Side-chain substitutions in a minibinder against 6-carboxy-5,6,7,8-tetrahydropterin synthase

The target is the enzyme 6-carboxy-5,6,7,8-tetrahydropterin synthase. The site is made mostly of strands and neighbouring loops, where histidines and charged side chains lie beside a leucine, a tyrosine and an accessible stretch of backbone.

Target sequence: MNKLSFYLSRNFTFDAAHRIIDYSGKCENLHGHTYKLTVTITGKLKSDGMVLDFAILKQIVEENVLERLDHKYLNDVFENPTTEIIAHWIFEKLQKPFEEVNCSIYEVDLTEGVNNKVSIKNERRSE

The binder has 64 residues, arranged as an N-terminal loop and two helices.

Starting sequence: NEYYPGDTPEQGRHSAYKTLKVLAYSMRKARRAIARENTEADRAKFRLYRGMYREVLPYWLANQ

This is the structural model for those sequences.
């Protein structure tokens, strides 16, 4: 039995601004970042030699995520737009669109600025 | 100076720059929407983003 799994990744960037509400409820100053997003999907190799055309992967992420976040004040989208909350939302938004093309979202990596990264991995399946 | 988050002053200046860039883009988008339908919602967005821009601009200019 073939045990190979295919994982496809693509990098994206977007610029956004936000305010974070700290633990005491104090609203921090307005901050802007370039975010780096890596989306990783998995699926079966098809007869055409692809799991999914990378152009389709790009389009799904652009239409479902980037159009809502890029060049936005994120507090218009989220009550408290922490990197974790944004990454979780991205993961959720991508589940159904990738299922519709017979793929599964496996991992979302979101880097805020230069130094801070959050990863969400779909590790529920074991062999 | 809370408008410049980051491990270095350069990272903080870059954050302020990105903030101004995002707000300028958002204001242009709101202005185009106002030109098409002139709704109170779009006018309120423009005023909000302009206020934020005015809040950040002095920090960007002072830290060149």

Every structure and outcome here reflects a computed picture of the interface, and none comes from an experiment. Each round makes one substitution in the reference, meaning the best design so far, and is compared with it. The first reference is the starting design.

1. Glu2→Thr, in the binder's N-terminal loop, leaves expected binding about the same. The glutamate only grazes target Asn29, and threonine makes no lasting contact, so there seems to be little to lose here. Glu2 stays.

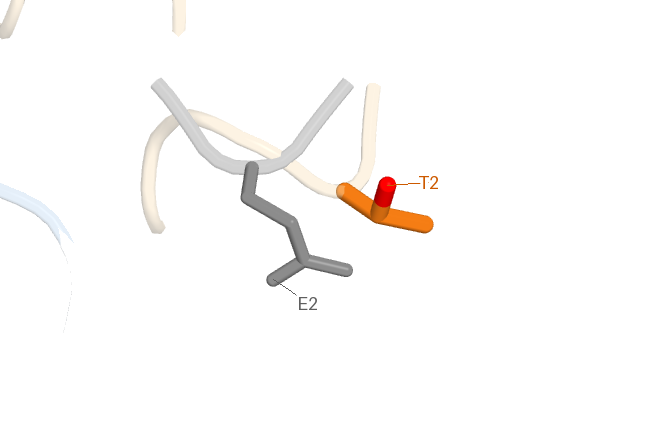
Glu2→Thr with the old binder laid onto the new pose, the old side chain gray and the new one orange; target residues, blue in close-ups, are too distant to be drawn here. Each close-up shows one of several predicted models, with close polar atoms joined by dashes; the text counts only contacts that most of the models share.

2. With Lys21→Arg in helix 1, the design is expected to bind about as well as the reference. Lysine forms a salt bridge with target Asp15, whereas arginine keeps the charge but finds no steady partner. That bridge appears to contribute little in this setting. Lys21 is retained.

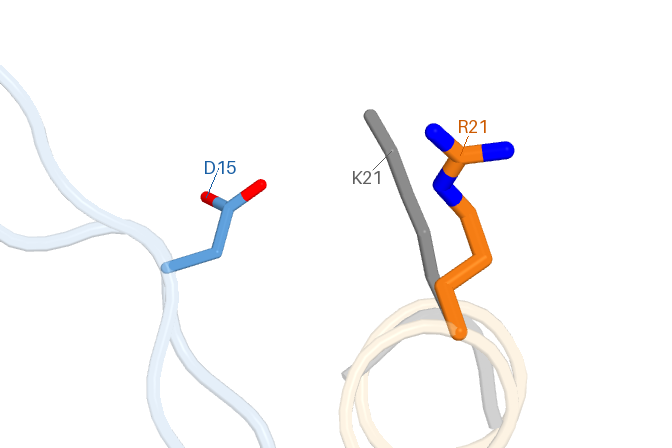
Lys21→Arg beside target Asp15.

3. Tyr3→Phe, in the loop, makes no appreciable difference to predicted binding. Tyrosine rests against target Asn29, while the ring without its hydroxyl lies against target Leu30. One packing contact seems to stand in for the other, and the reference keeps Tyr3.

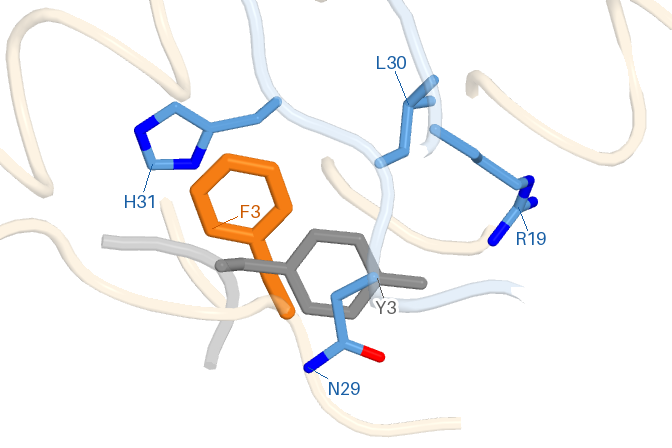
Tyr3→Phe with target Arg19, Asn29, Leu30 and His31.

4. Lys18→Ile, in helix 1, is expected to give a far stronger binder. On the target, lysine makes a salt bridge to Asp15, hydrogen-bonds to Thr34 and lies against Gly32 and His33. Isoleucine gives up the polar bonds and packs against Asp15, Gly32 and His33, while binder Lys21 also settles against Asp15. A compact, branched side chain probably covers this strand surface better than a flexible one whose charge is costly to take out of water. This variant becomes the reference.

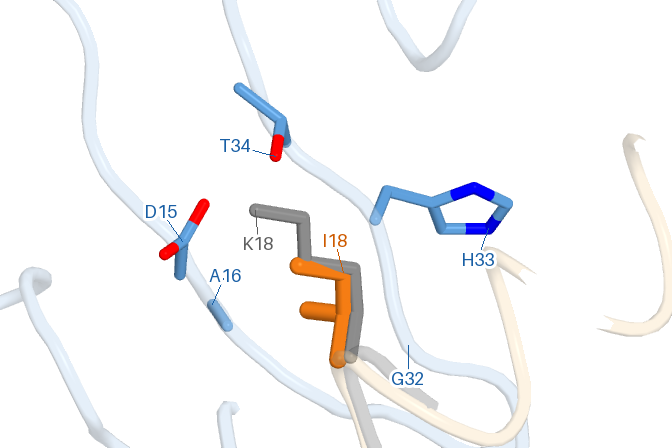
Lys18→Ile with target Asp15, Ala16, Gly32, His33 and Thr34.

5. A much weaker binder is predicted for Met52→Tyr in helix 2. Both side chains pack against target Leu30 and Tyr73, but the surroundings shift: binder Val56 loses its contact with Leu30, and binder Leu23 gains one. The rigid ring may disturb a hydrophobic fit that flexible methionine adapts to. Met52 stays.

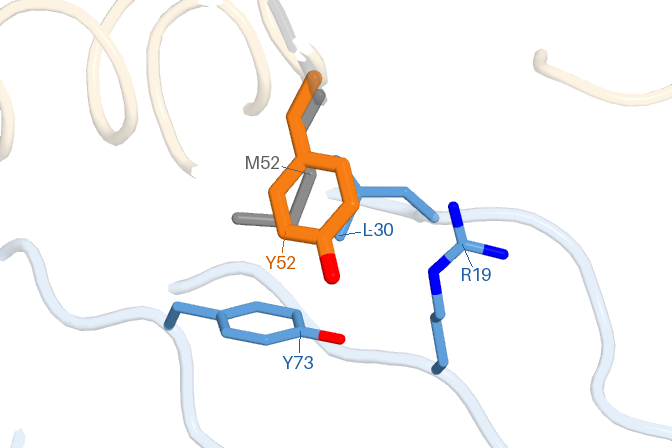
Met52→Tyr near target Arg19, Leu30 and Tyr73.

6. The Ile18→Ser variant is expected to be a far weaker binder. Isoleucine covers target Asp15, Gly32 and His33, but with serine the binder cannot be placed reliably, so there are no new contacts to interpret. Serine plausibly offers too little nonpolar surface for this patch. Ile18 is kept.

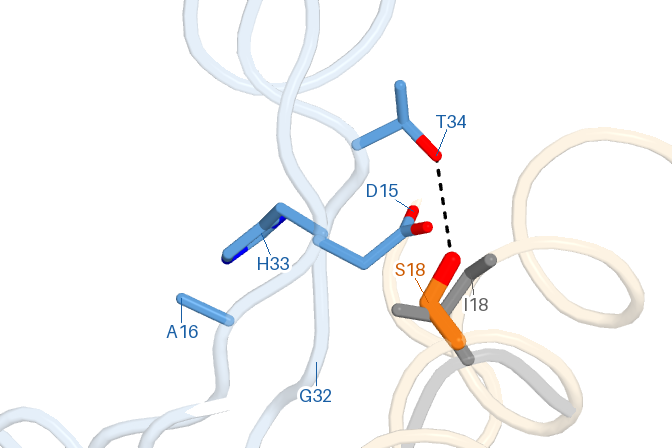
Ile18→Ser with target Asp15, Ala16, Gly32, His33 and Thr34.

7. Pro58→Ala, in helix 2, weakens predicted binding. Neither residue has a persistent contact with the target. The salt bridge from binder Glu55 to target Arg19 disappears, which could reflect a change in the shape of the helix, but the contacts do not establish a cause. The reference retains Pro58.

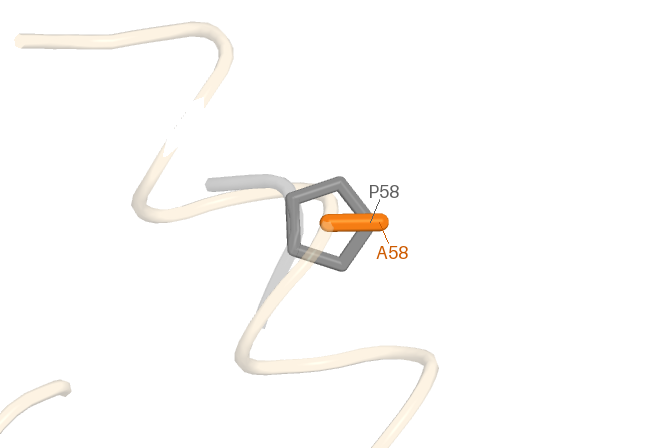
Pro58→Ala with the old binder laid onto the new pose and no target residue near enough to draw.

8. Ser26→Gln, in helix 1, is expected to yield neither a stronger nor a weaker binder. In the current reference, serine only brushes target His71. The longer glutamine hydrogen-bonds to that residue's backbone, while binder Lys21 stops packing against target Asp15. These changes may cancel, or both may be minor. Ser26 stays.

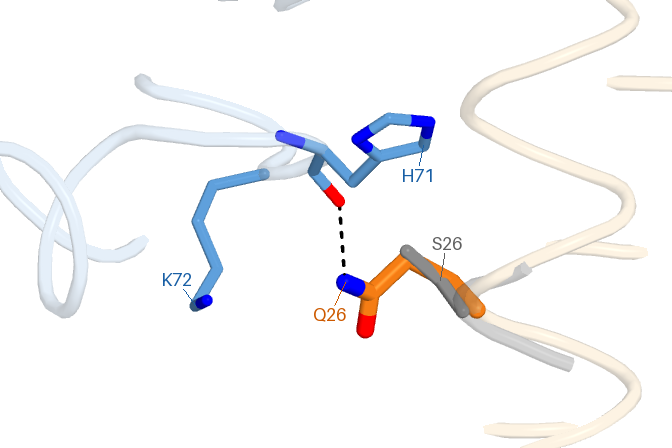
Ser26→Gln beside target His71 and Lys72.

9. Predicted binding holds steady with Glu55→Leu in helix 2. The salt bridge to target Arg19 gives way to a glancing contact with target Leu30. The bridge therefore looks dispensable, and its loss alone is unlikely to explain round 7. The substitution is not carried forward.

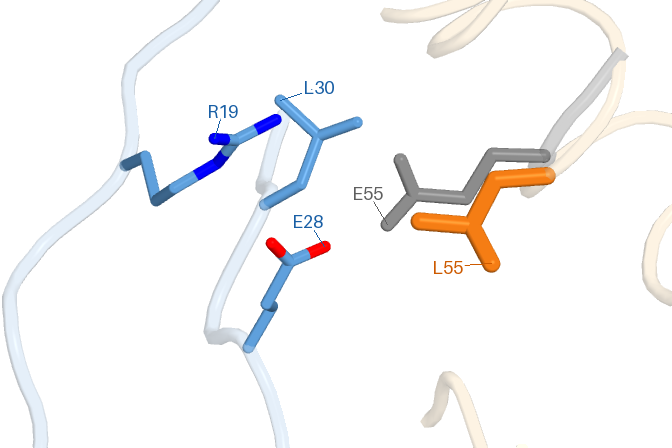
Glu55→Leu with target Arg19, Glu28 and Leu30.

10. Val22→Tyr, in helix 1, is expected to make a much weaker binder. Valine nestles among target Asp15, Ala16, His71 and Lys72, where a strand meets a loop. The tyrosine variant has no dependable bound arrangement, most likely because the large ring cannot fit that space. Val22 remains.

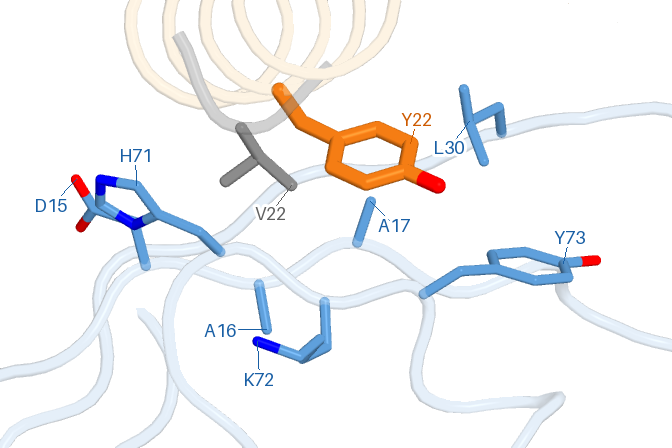
Val22→Tyr among target Asp15, Ala16, Ala17, Leu30, His71, Lys72 and Tyr73.

11. After Thr19→Asn in helix 1, the design is expected to be a comparable binder. Threonine lies against target Leu30 and hydrogen-bonds to the backbone of target Gly32. Asparagine preserves both interactions and adds a bond to the Leu30 backbone and packing against target His31. The cost of burying a more polar group may offset these additions. Thr19 is kept.

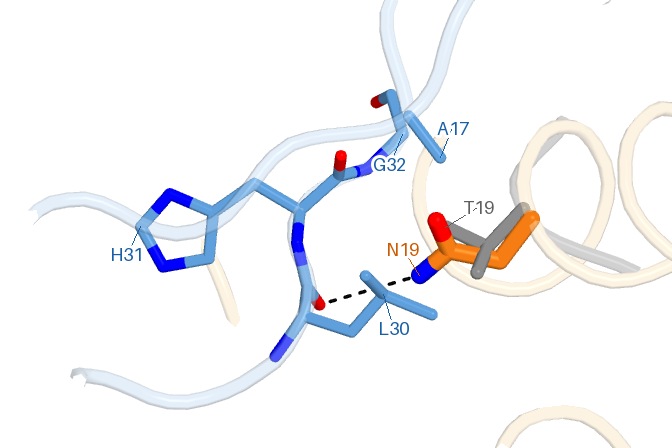
Thr19→Asn with target Ala17, Leu30, His31 and Gly32.

12. A stronger binder is expected from Asp7→Tyr in the loop. Aspartate hydrogen-bonds to target Asn115, whereas tyrosine packs against target His31 and hydrogen-bonds to it. Binder Tyr3 also gains a backbone hydrogen bond to target Asn29. Replacing a small charged group with a larger neutral one may help the whole loop settle onto the target. This variant, carrying Tyr7 and Ile18, becomes the reference.

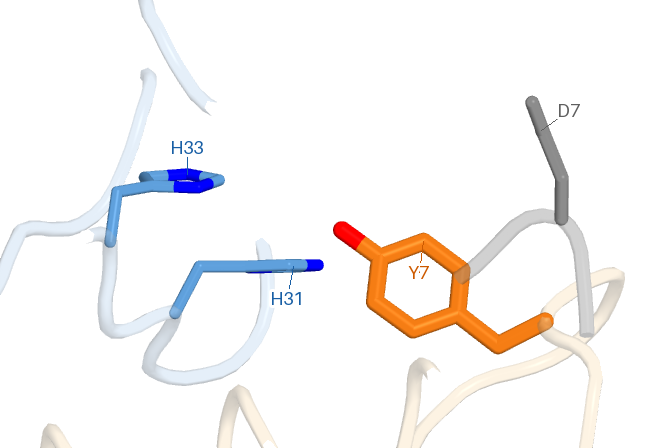
Asp7→Tyr near target His31 and His33, with the old binder laid onto the new pose.

13. His14→Ile, in helix 1, leaves modelled binding essentially unchanged. Histidine just reaches target Thr34, and isoleucine has no stable contact. A hydrophobic side chain presumably gains nothing at the rim when it has no surface to cover. His14 stays.

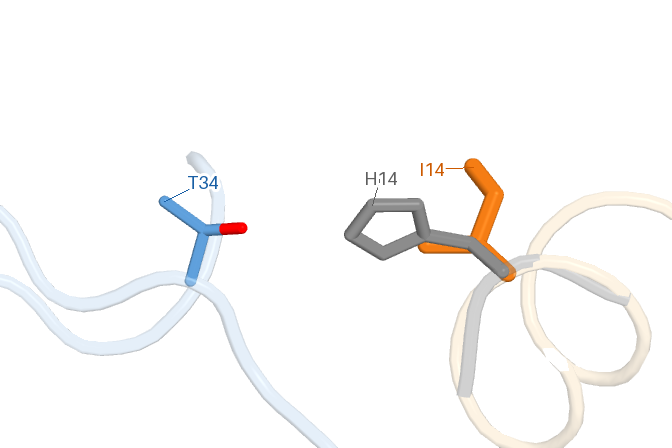
His14→Ile beside target Thr34.

14. With Ser15→Asn in helix 1, the design is expected to be a weaker binder. Both residues hydrogen-bond to the backbone of target Gly32, and asparagine also presses against target His31 and Gly32. The contacts show no obvious loss, though the larger amide may crowd a close approach that suits serine. The reference keeps Ser15.

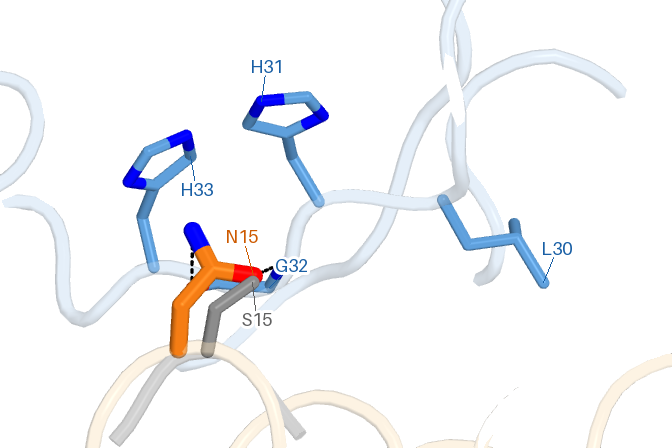
Ser15→Asn with target Leu30, His31, Gly32 and His33.

15. Predicted binding falls sharply with Val22→Gln. In this reference, valine touches target Asp15, Ala16, Ala17, His71 and Lys72. Glutamine gains a hydrogen bond to His71 but loses Ala17 and Lys72, and binder Lys21 no longer packs against Asp15. Together with the tyrosine result, this suggests a space suited to a short, nonpolar side chain. Val22 is retained.

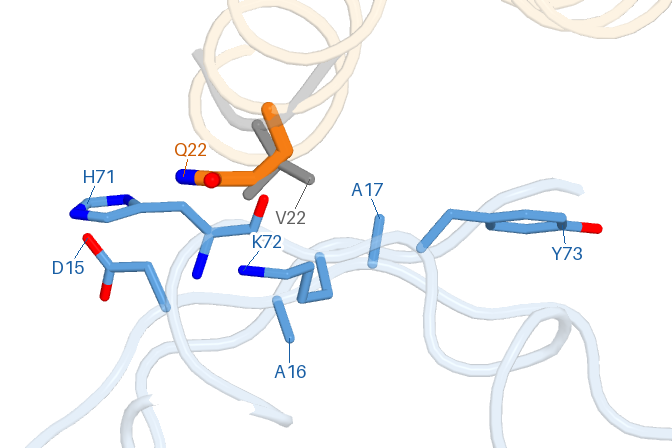
Val22→Gln among target Asp15, Ala16, Ala17, His71, Lys72 and Tyr73.

16. Tyr7→Leu is expected to give a binder on a par with the reference. Leucine loses the hydrogen bond to target His31 and scarcely reaches that residue. The gain in round 12 may thus owe more to removing aspartate, or to adding neutral bulk, than to tyrosine's particular contacts. Tyr7 stays.

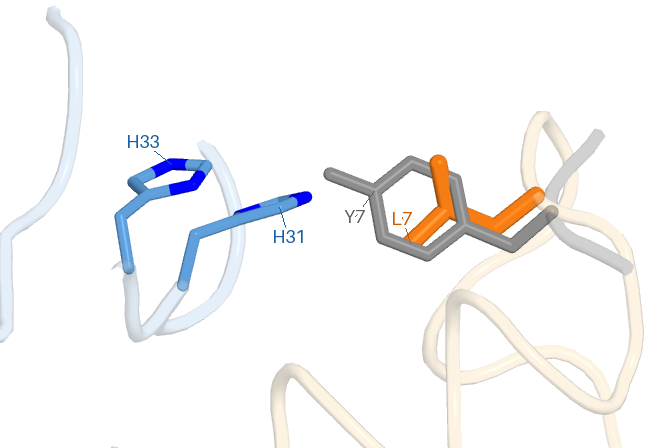
Tyr7→Leu near target His31 and His33.

17. Ile18→Thr brings no real change in expected binding. Threonine covers target Asp15, Gly32 and His33, as isoleucine does. Both branch at the beta carbon, unlike lysine and serine, and threonine differs from serine by only a methyl group. Compact, branched bulk therefore seems more important here than being wholly nonpolar. Ile18 remains.

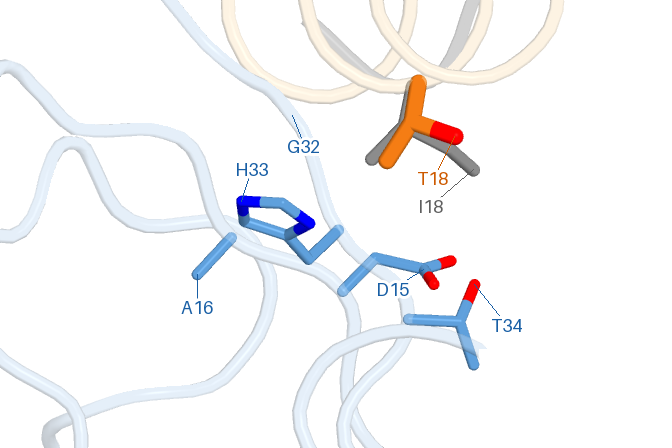
Ile18→Thr with target Asp15, Ala16, Gly32, His33 and Thr34.

18. The Ser26→Ala variant is expected to bind much like the reference. Removing the hydroxyl ends a faint contact with target His71. Since glutamine is tolerated too, this position appears to contribute little. Ser26 is kept.

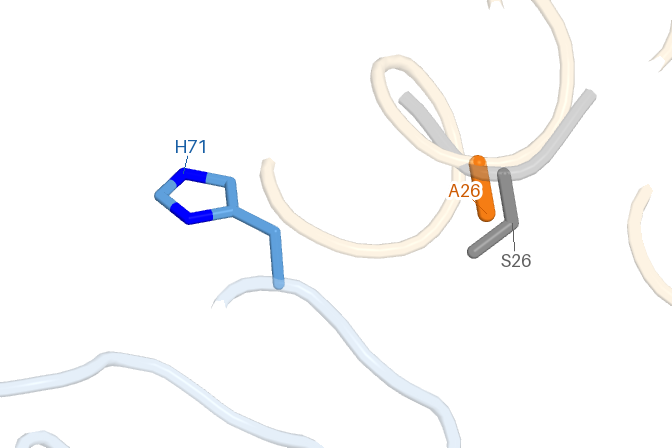
Ser26→Ala beside target His71.

The best design overall is the reference from round 12, which carries Lys18→Ile and Asp7→Tyr. It is expected to be a far stronger binder than the starting design, and its interface is predicted with confidence.

Final sequence: NEYYPGYTPEQGRHSAYITLKVLAYSMRKARRAIARENTEADRAKFRLYRGMYREVLPYWLANQ

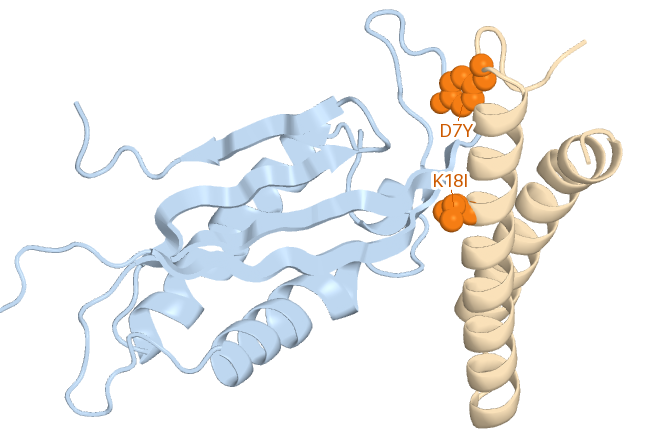
The final complex, with the target pale blue, the binder pale orange and the side chains from Asp7→Tyr and Lys18→Ile as orange spheres.

Against this target, the predictions favor a close fit between binder helix 1 and the strand surface around target Asp15, Ala16, Gly32 and His33. Binder position 18 does best with a beta-branched residue, isoleucine or threonine, and poorly with lysine or serine. Position 22 strongly favors compact valine over bulky tyrosine or polar glutamine. Positions 15 and 19 hydrogen-bond to the target's Gly32 backbone, with small serine preferred at 15 and either threonine or asparagine accepted at 19.

In binder helix 2, the predictions favor flexible Met52 over tyrosine against target Leu30 and Tyr73, and Pro58 over alanine for reasons that remain unclear. In the binder's loop, position 7 prefers a larger neutral residue, tyrosine or leucine, to aspartate. Positions 2, 3, 14, 21, 26 and 55 tolerate the substitutions tried, even where a salt bridge is lost. The models mainly argue against crowding the snug positions, stripping the branch from position 18, and giving up close packing for an extra hydrogen bond.